Replacements in a nanobody directed at a Thermus DUF6848 protein

The target was a DUF6848 domain-containing protein from Thermus.

Target sequence: MEREKPFYTFTHGETTFAFRRPDITQVDRFTSRMARVPLSAALDFTRELALDQEAWARATAEKPGLALTAANGILEALGFQAG

Starting nanobody, numbered sequentially along the chain: QVQLQESGGGLVQAGGSLRLSCTTSGFTRGFNFISWFRQAPGEEREFVGEIFVMVGYTRYADSVKGRFTISRDNAKNTFYLQMNSLKTEDTAVYYCARLSYYYDDDGVTATIDPWGQGTQVTVSS

Folding the sequences together gives this model.
């Protein structure tokens, strides 16, 4: 059984969440919305990228701020630095 | 406690160039943006452009696209608005603003610096 190789992972509690590498269009869409609708921007961005979309949707329904944690981590994995 | 300082305004002839500066004391951890706005007398404040500090991506209002550029000084807390091919309709007070988002598992909180006094740009024909 082979799984898609993740670009970014993080563990919250006992669960590890994995994400694909975004393309420039996905980053641009996230960037264009982040200043005005940060939570929705992060949810949409990370839900597009999650390898296990059902598990991520459930996690972010309970703890929506995880979407921002994941978005930051994905951008840091691309080589950006927060501030 | 002023967190942002705009400077570099002045009088310039149409077709000319001017560079504005926005100096900040630093950035909070989280997502940070530096945005430029302008306001002419009797008009609402108008978005000019922004930079997502983490990513370096910039966006501009259609009215200035191709003429204005936002950049950041290396290793410094200064951002520039380079204004080229200036027109009389660019006459306004220009402001910069910093928007910061903090987050935890439960959500996100926005922090916005107070508006400064701005810097006047006057473009003569």
């Amino acid at each position: 059984m082979e799984r898609e190789k993740p670009f970014y992972t993080f563990t919250h509690g006992e669960t590890t969440f994995a994400f694909r590498r975004p393309d420039i269009t996905q980053v641009d869409r996230f960037t264009s919305r982040m200043a005005r609708v940060p939570l929705s921007a992060a949810l949409d961005f990370t839900r597009e990228l999650a390898l296990d979309q059902e598990a991520w949707a459930r996690a972010t329904a309970e703890k929506p701020g995880l979407a921002l944690t994941a978005a930051n981590g994905i951008l840091e994995a691309l080589g950006f630095q927060a501030g | 406690q002023v967190q942002l300082q705009e400077s570099g305004g002045g009088l310039v002839q149409a077709g000319g160039s001017l560079r504005l500066s926005c100096t900040t004391s630093g950035f909070t951890r989280g997502f940070n943006f530096i945005s430029w706005f302008r306001q002419a007398p009797g008009e609402e404040r108008e978005f000019v452009g922004e930079i997502f500090v983490m990513v370096g991506y910039t966006r501009y209002a259609d009215s200035v696209k191709g003429r204005f550029t936002i950049s950041r000084d290396n290793a410094k807390n200064t951002f520039y608005l380079q204004m080229n091919s200036l027109k009389t309709e660019d006459t306004a007070v220009y402001y910069c603003a910093r928007l910061s988002y903090y987050y935890d598992d439960d959500g996100v909180t926005a922090t916005i610096d107070p508006w400064g006094q701005g810097t006047q740009v006057t473009v003569s024909s």

All structures and effects on binding were a prediction model's estimates, and none was measured.

1. V108L enlarged a binder CDR3 residue that rested on target L68. For binding to the target, the replacement was predicted to be harmful. Leucine still met L68, but binder Y101 lost its hydrogen bond to the backbone of target A35 and CDR2 lost some packing, suggesting that the added bulk shifted the fit.

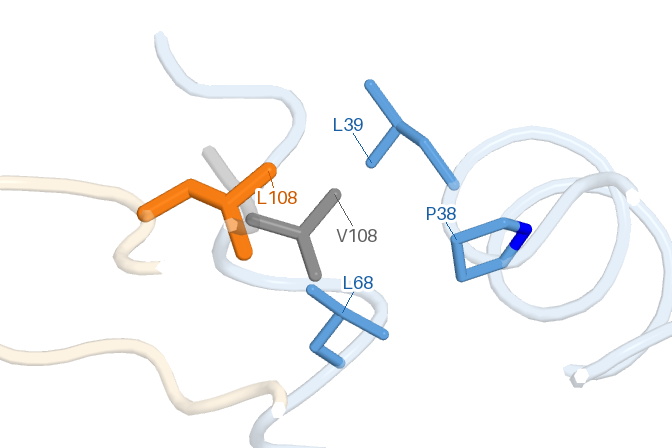
V108L beside target P38, L39 and L68, with the old side chain gray, the new one orange and target residues blue. These views use one predicted model apiece and draw its polar contacts as dashes; the text goes by what most predictions agree on, which may be fewer bonds.

2. D104S replaced a CDR3 aspartate that only grazed target G65 and L66. The modelled interaction lost strength against the running best. Serine found no lasting contact, and binder M54, V55 and Y101 each lost some packing, so the effect was probably indirect.

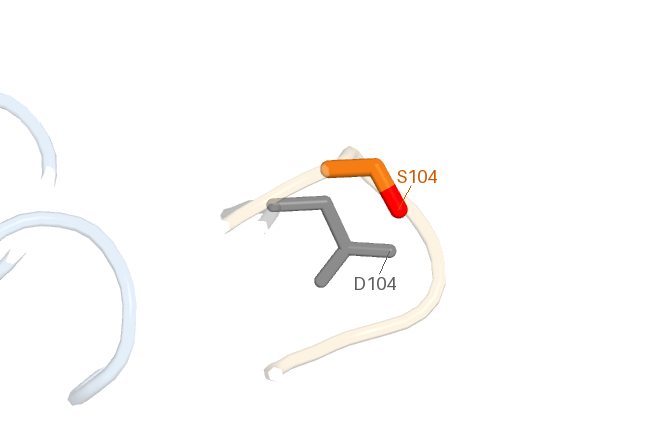
D104S, with no target residue near enough to draw.

3. D104N exchanged the same peripheral aspartate for its amide. Predicted affinity increased, and this design became the running best. Asparagine brushed target G65 and L66 just as lightly, so the contacts did not explain the gain. Since serine had also removed the charge, neutrality alone seemed insufficient.

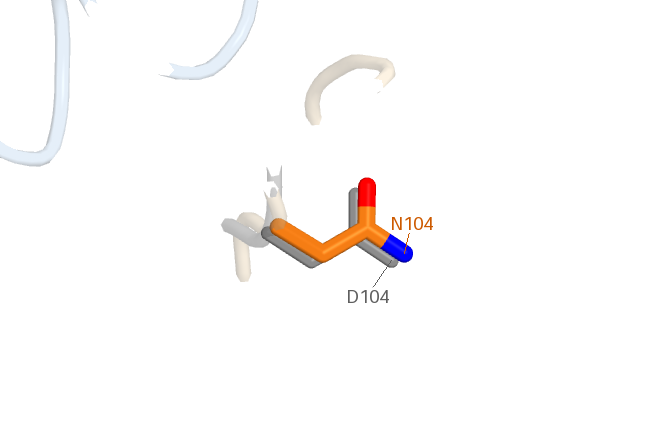
D104N, with no target residue near enough to draw.

4. D105Q altered a CDR3 aspartate that hydrogen-bonded to target H12, lay against K63 and L66, and bonded backbone to backbone with G65. Relative to the running best, computed affinity was sharply lowered. Glutamine merely skimmed H12 and K63, and binder D106 lost its salt bridge to K63. A short acidic side chain may have been needed to seat this turn.

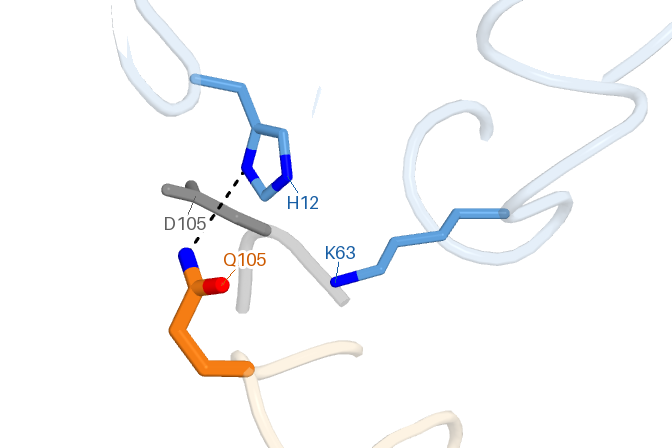
D105Q beside target H12 and K63, with the old binder laid onto the new pose.

5. Y103P removed a CDR3 ring that lay on target L68 and T69. With this replacement, binding was predicted to weaken greatly. Proline touched target G65 and L68 but not T69, and binder D105 lost its backbone bond to G65. Lost ring packing and a constrained backbone could both have contributed.

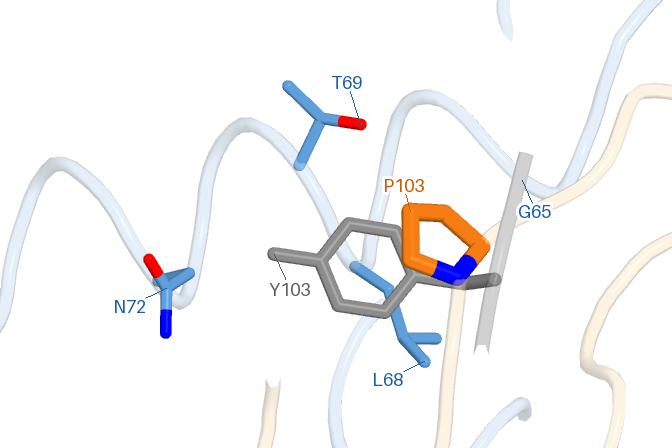
Y103P beside target G65, L68, T69 and N72.

6. Y101I replaced a CDR3 tyrosine that contacted target A35 and P38 and hydrogen-bonded to the A35 backbone. The variant behaved in the model as an improved binder and was carried forward. Isoleucine gave up the hydrogen bond but settled against target M34 and P38, while binder L99 reached A35. A compact aliphatic group apparently suited this nonpolar stretch of helix.

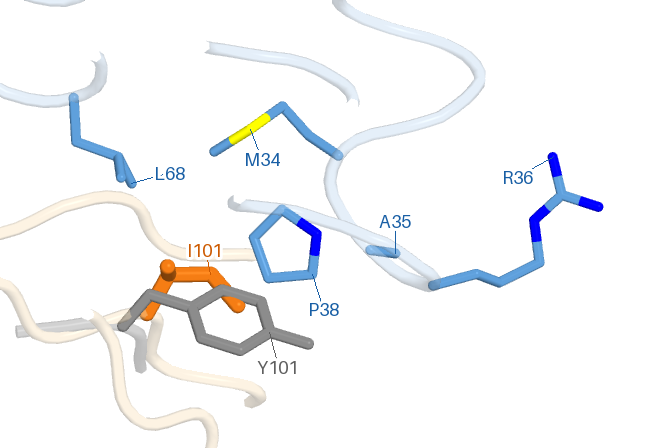
Y101I beside target M34, A35, R36, P38 and L68.

7. Y57R+R59Y+D106Y changed two loops. In CDR2, Y57 rested on target T31 and S32, and R59 sat near the like charge of target R36; in CDR3, D106 formed a salt bridge with target K63. The combination was predicted to benefit binding and became the running best. R57 kept the tyrosine's packing and added a salt bridge to target D28. Y59 scarcely met R36, which now paired with binder E50, and Y106 leaned on K63. Better charge matching was a plausible cause, though no single replacement could be credited.

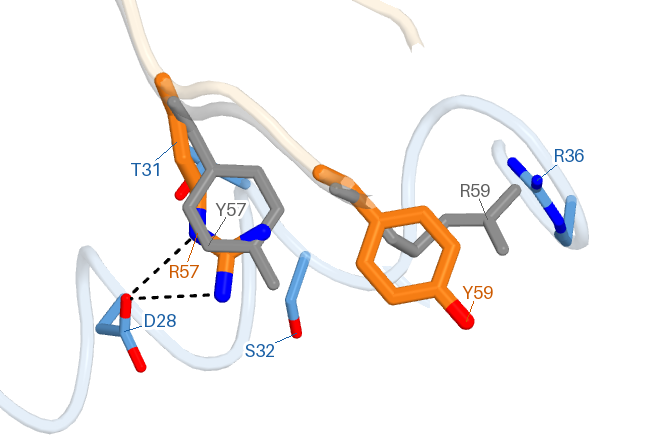
Y57R+R59Y beside target D28, T31, S32 and R36.

8. F31Y+F52V+L99M involved all three binder loops: F31 in CDR1 touched target M34, L68 and N72, F52 in CDR2 touched target T31 and M34, and L99 in CDR3 touched target A35. The computed interaction lost much strength against the running best. The binder could not be placed reliably, leaving both the new contacts and the responsible replacement unknown.

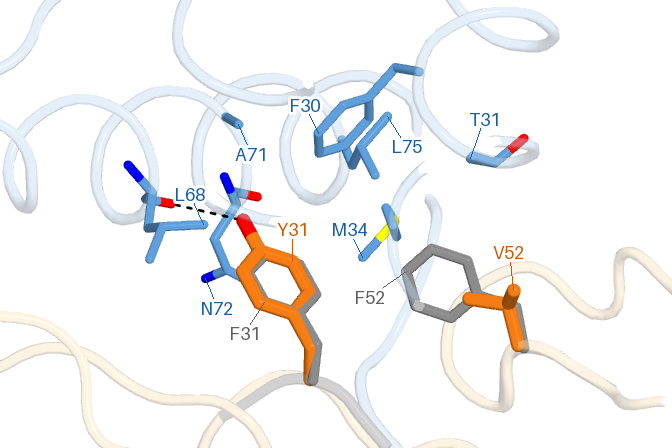
F31Y+F52V among target residues including T31, M34, L68 and N72.

9. F31L+Y103R+N104I replaced binder F31, which lay against target M34, L68 and N72, together with binder Y103, on target L68 and T69, and the peripheral CDR3 residue N104. Predicted affinity, with the running best as reference, decreased steeply. Again no trustworthy arrangement emerged. Removing two rings around L68 may have been costly, but the three effects could not be separated.

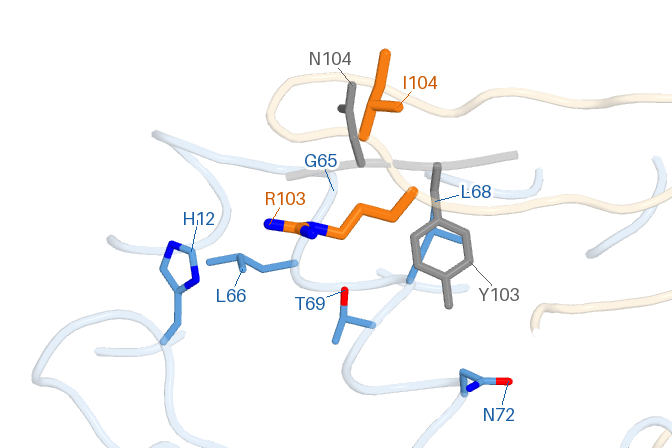
Y103R+N104I among target residues including G65, L66, L68 and T69.

10. F52L put an aliphatic group in place of the CDR2 ring on target T31 and M34. Relative to the running best, expected affinity was greatly lowered. Leucine retained T31 but missed M34, and a new hydrogen bond from binder Y59 to the T31 backbone did not compensate. The ring's reach to the methionine probably mattered.

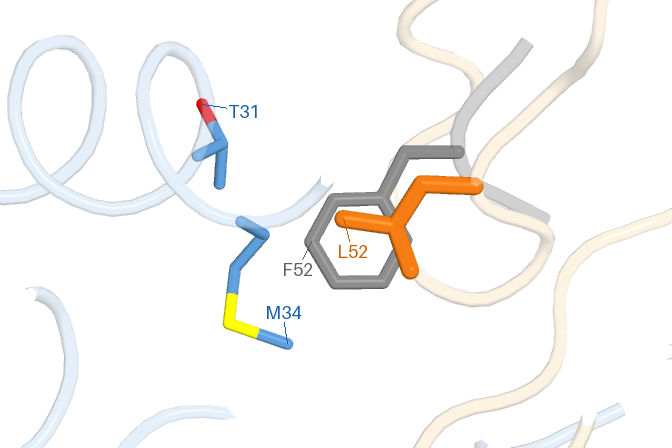
F52L beside target T31 and M34.

11. M54W enlarged a CDR2 residue nestled among target L75, E76, F80 and Q81. Once it was applied, modelled binding weakened markedly. Tryptophan picked up target N72 and A82 but lost F80. The rigid ring presumably could not follow the surface as the flexible methionine had.

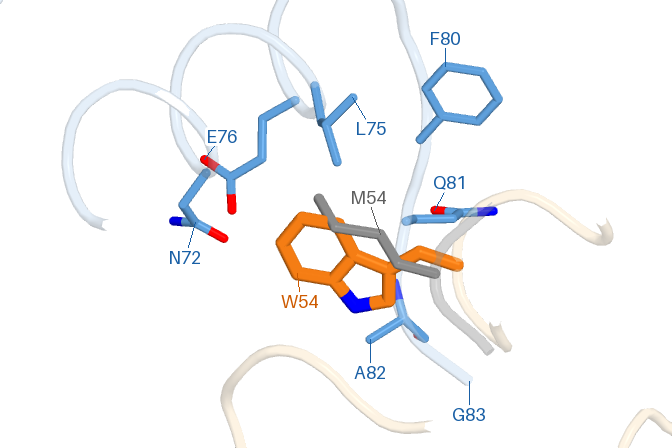
M54W among target residues including N72, L75, E76, F80, Q81 and A82.

12. V55F placed a ring where a CDR2 valine touched target T31 and F80. The variant was predicted to be a severely compromised binder. Phenylalanine additionally reached target V27, F30 and L75, but binder E50 lost its salt bridge, and binder L99 and Y103 parted from target A35 and T69, respectively. The ring may have acted as a wedge, gaining local contact at the expense of the wider fit.

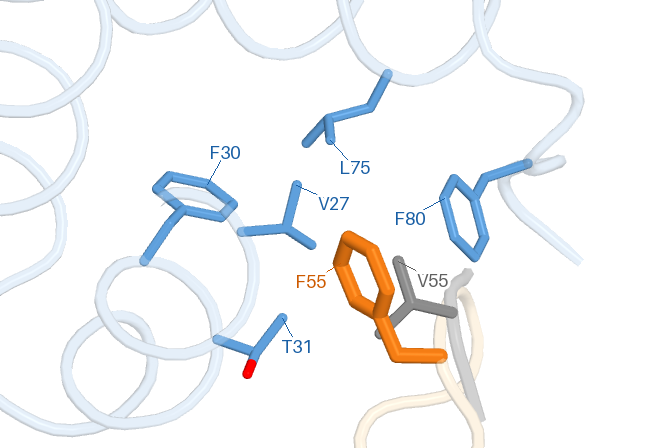
V55F beside target V27, F30, T31, L75 and F80.

13. M54A shortened the binder methionine that spanned target L75, E76, F80 and Q81. For binding, the replacement was computed to be harmful. Alanine reached only target A82, so lost packing was the likely cost. Underfilling this site was nevertheless penalized less than inserting tryptophan.

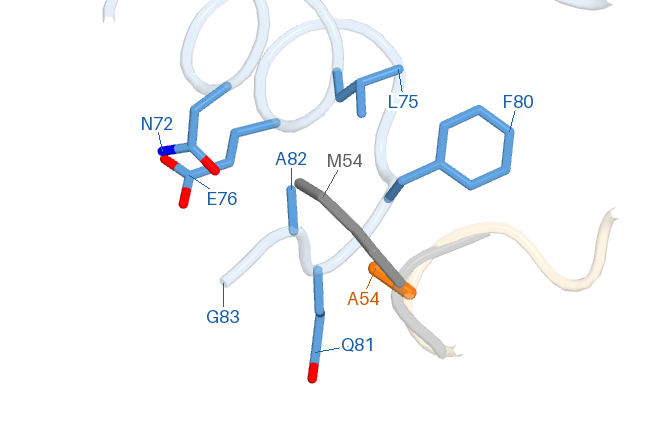
M54A among target residues including L75, E76, F80, Q81 and A82.

14. V55T+R57G+D105E altered binder V55, which touched target T31 and F80, binder R57, which paired with target D28, and binder D105, which held target K63, G65 and L66. The predicted interaction fell far short of the running best in strength. Threonine kept the packing and hydrogen-bonded to T31, but glycine forfeited the salt bridge and glutamate found no stable partner. That loss echoed D105Q and suggested that extra length fitted poorly there, although no replacement was isolated.

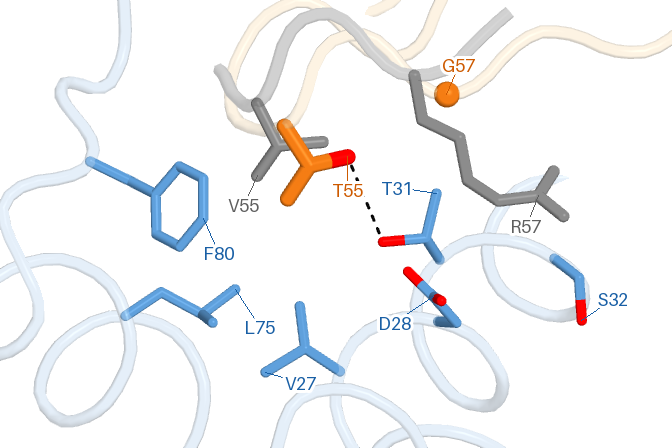
V55T+R57G among target residues including D28, T31, S32 and F80.

15. F52S exchanged the CDR2 ring on target T31 and M34 for a small polar group. Computed affinity decreased greatly from that of the running best. Serine made no persistent contact, and binder R57 slipped off target S32. Together with F52L, this pointed to a need for a large, probably aromatic, side chain.

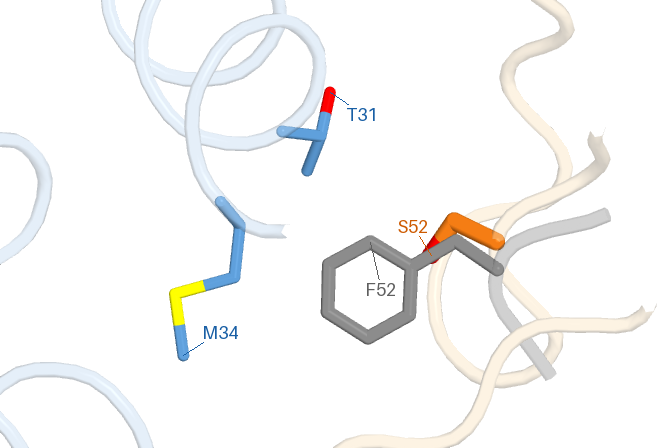
F52S beside target T31 and M34.

16. Y103Q substituted a flexible amide for the CDR3 ring on target L68 and T69. Relative to the running best, predicted affinity was lowered. Glutamine hydrogen-bonded to T69 and touched target G65 but left L68. Binder D105 and Y106 both lost target K63, and D105 lost its backbone bond to G65. As with proline, removing the ring seemed to loosen the neighbouring turn.

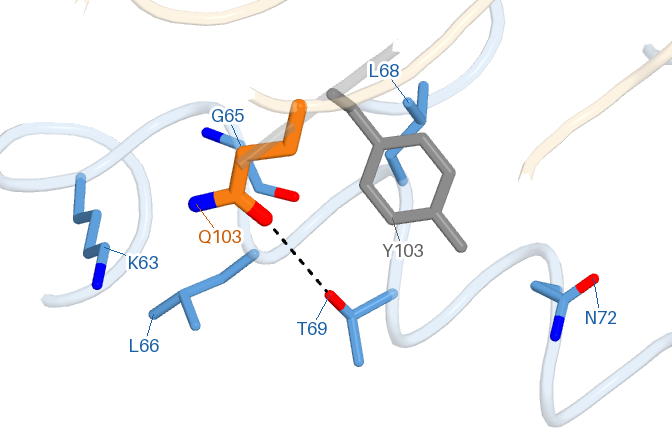
Y103Q among target residues including K63, G65, L68 and T69.

The best design overall was the seventh, which carried Y57R+R59Y+Y101I+D104N+D106Y. It had a confidently modelled interface and was predicted to bind far better than the starting nanobody.

Final sequence: QVQLQESGGGLVQAGGSLRLSCTTSGFTRGFNFISWFRQAPGEEREFVGEIFVMVGRTYYADSVKGRFTISRDNAKNTFYLQMNSLKTEDTAVYYCARLSIYYNDYGVTATIDPWGQGTQVTVSS

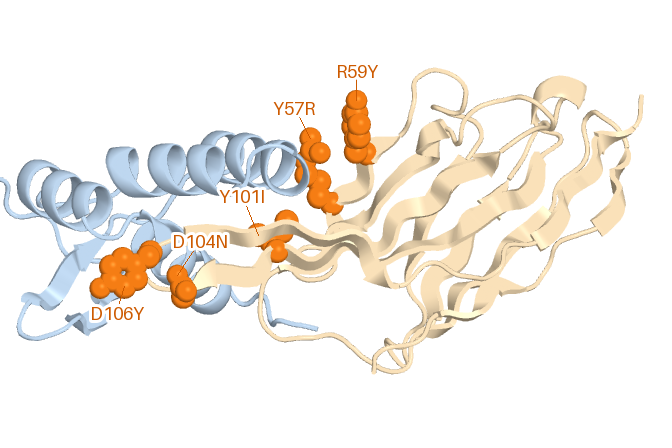
The whole final complex, with the target pale blue, the binder pale orange and the side chains that differ from the start as orange spheres.

The predictions favored a binder with a closely fitted nonpolar centre over the target's helices. They preferred aromatic rings at binder position 52, on target T31 and M34, and at position 103, on target L68 and T69. Binder F31 spanned both patches, though it was changed only in combinations. Around these rings, the preferred binder residues were a flexible methionine at 54, against target L75 and F80, compact valines at 55 and 108, and isoleucine at 101, against target M34 and P38.

At the edges, the predictions favored a short aspartate at binder 105, beside target K63 and G65, and asparagine at 104. They also favored R57, Y59 and Y106 as a set, which left target D28 and R36 each paired with an opposite charge. They disfavored removing the central rings, lengthening residue 105, shrinking residue 54, and adding bulk at 54, 55 or 108, even where the larger side chain touched more of the target.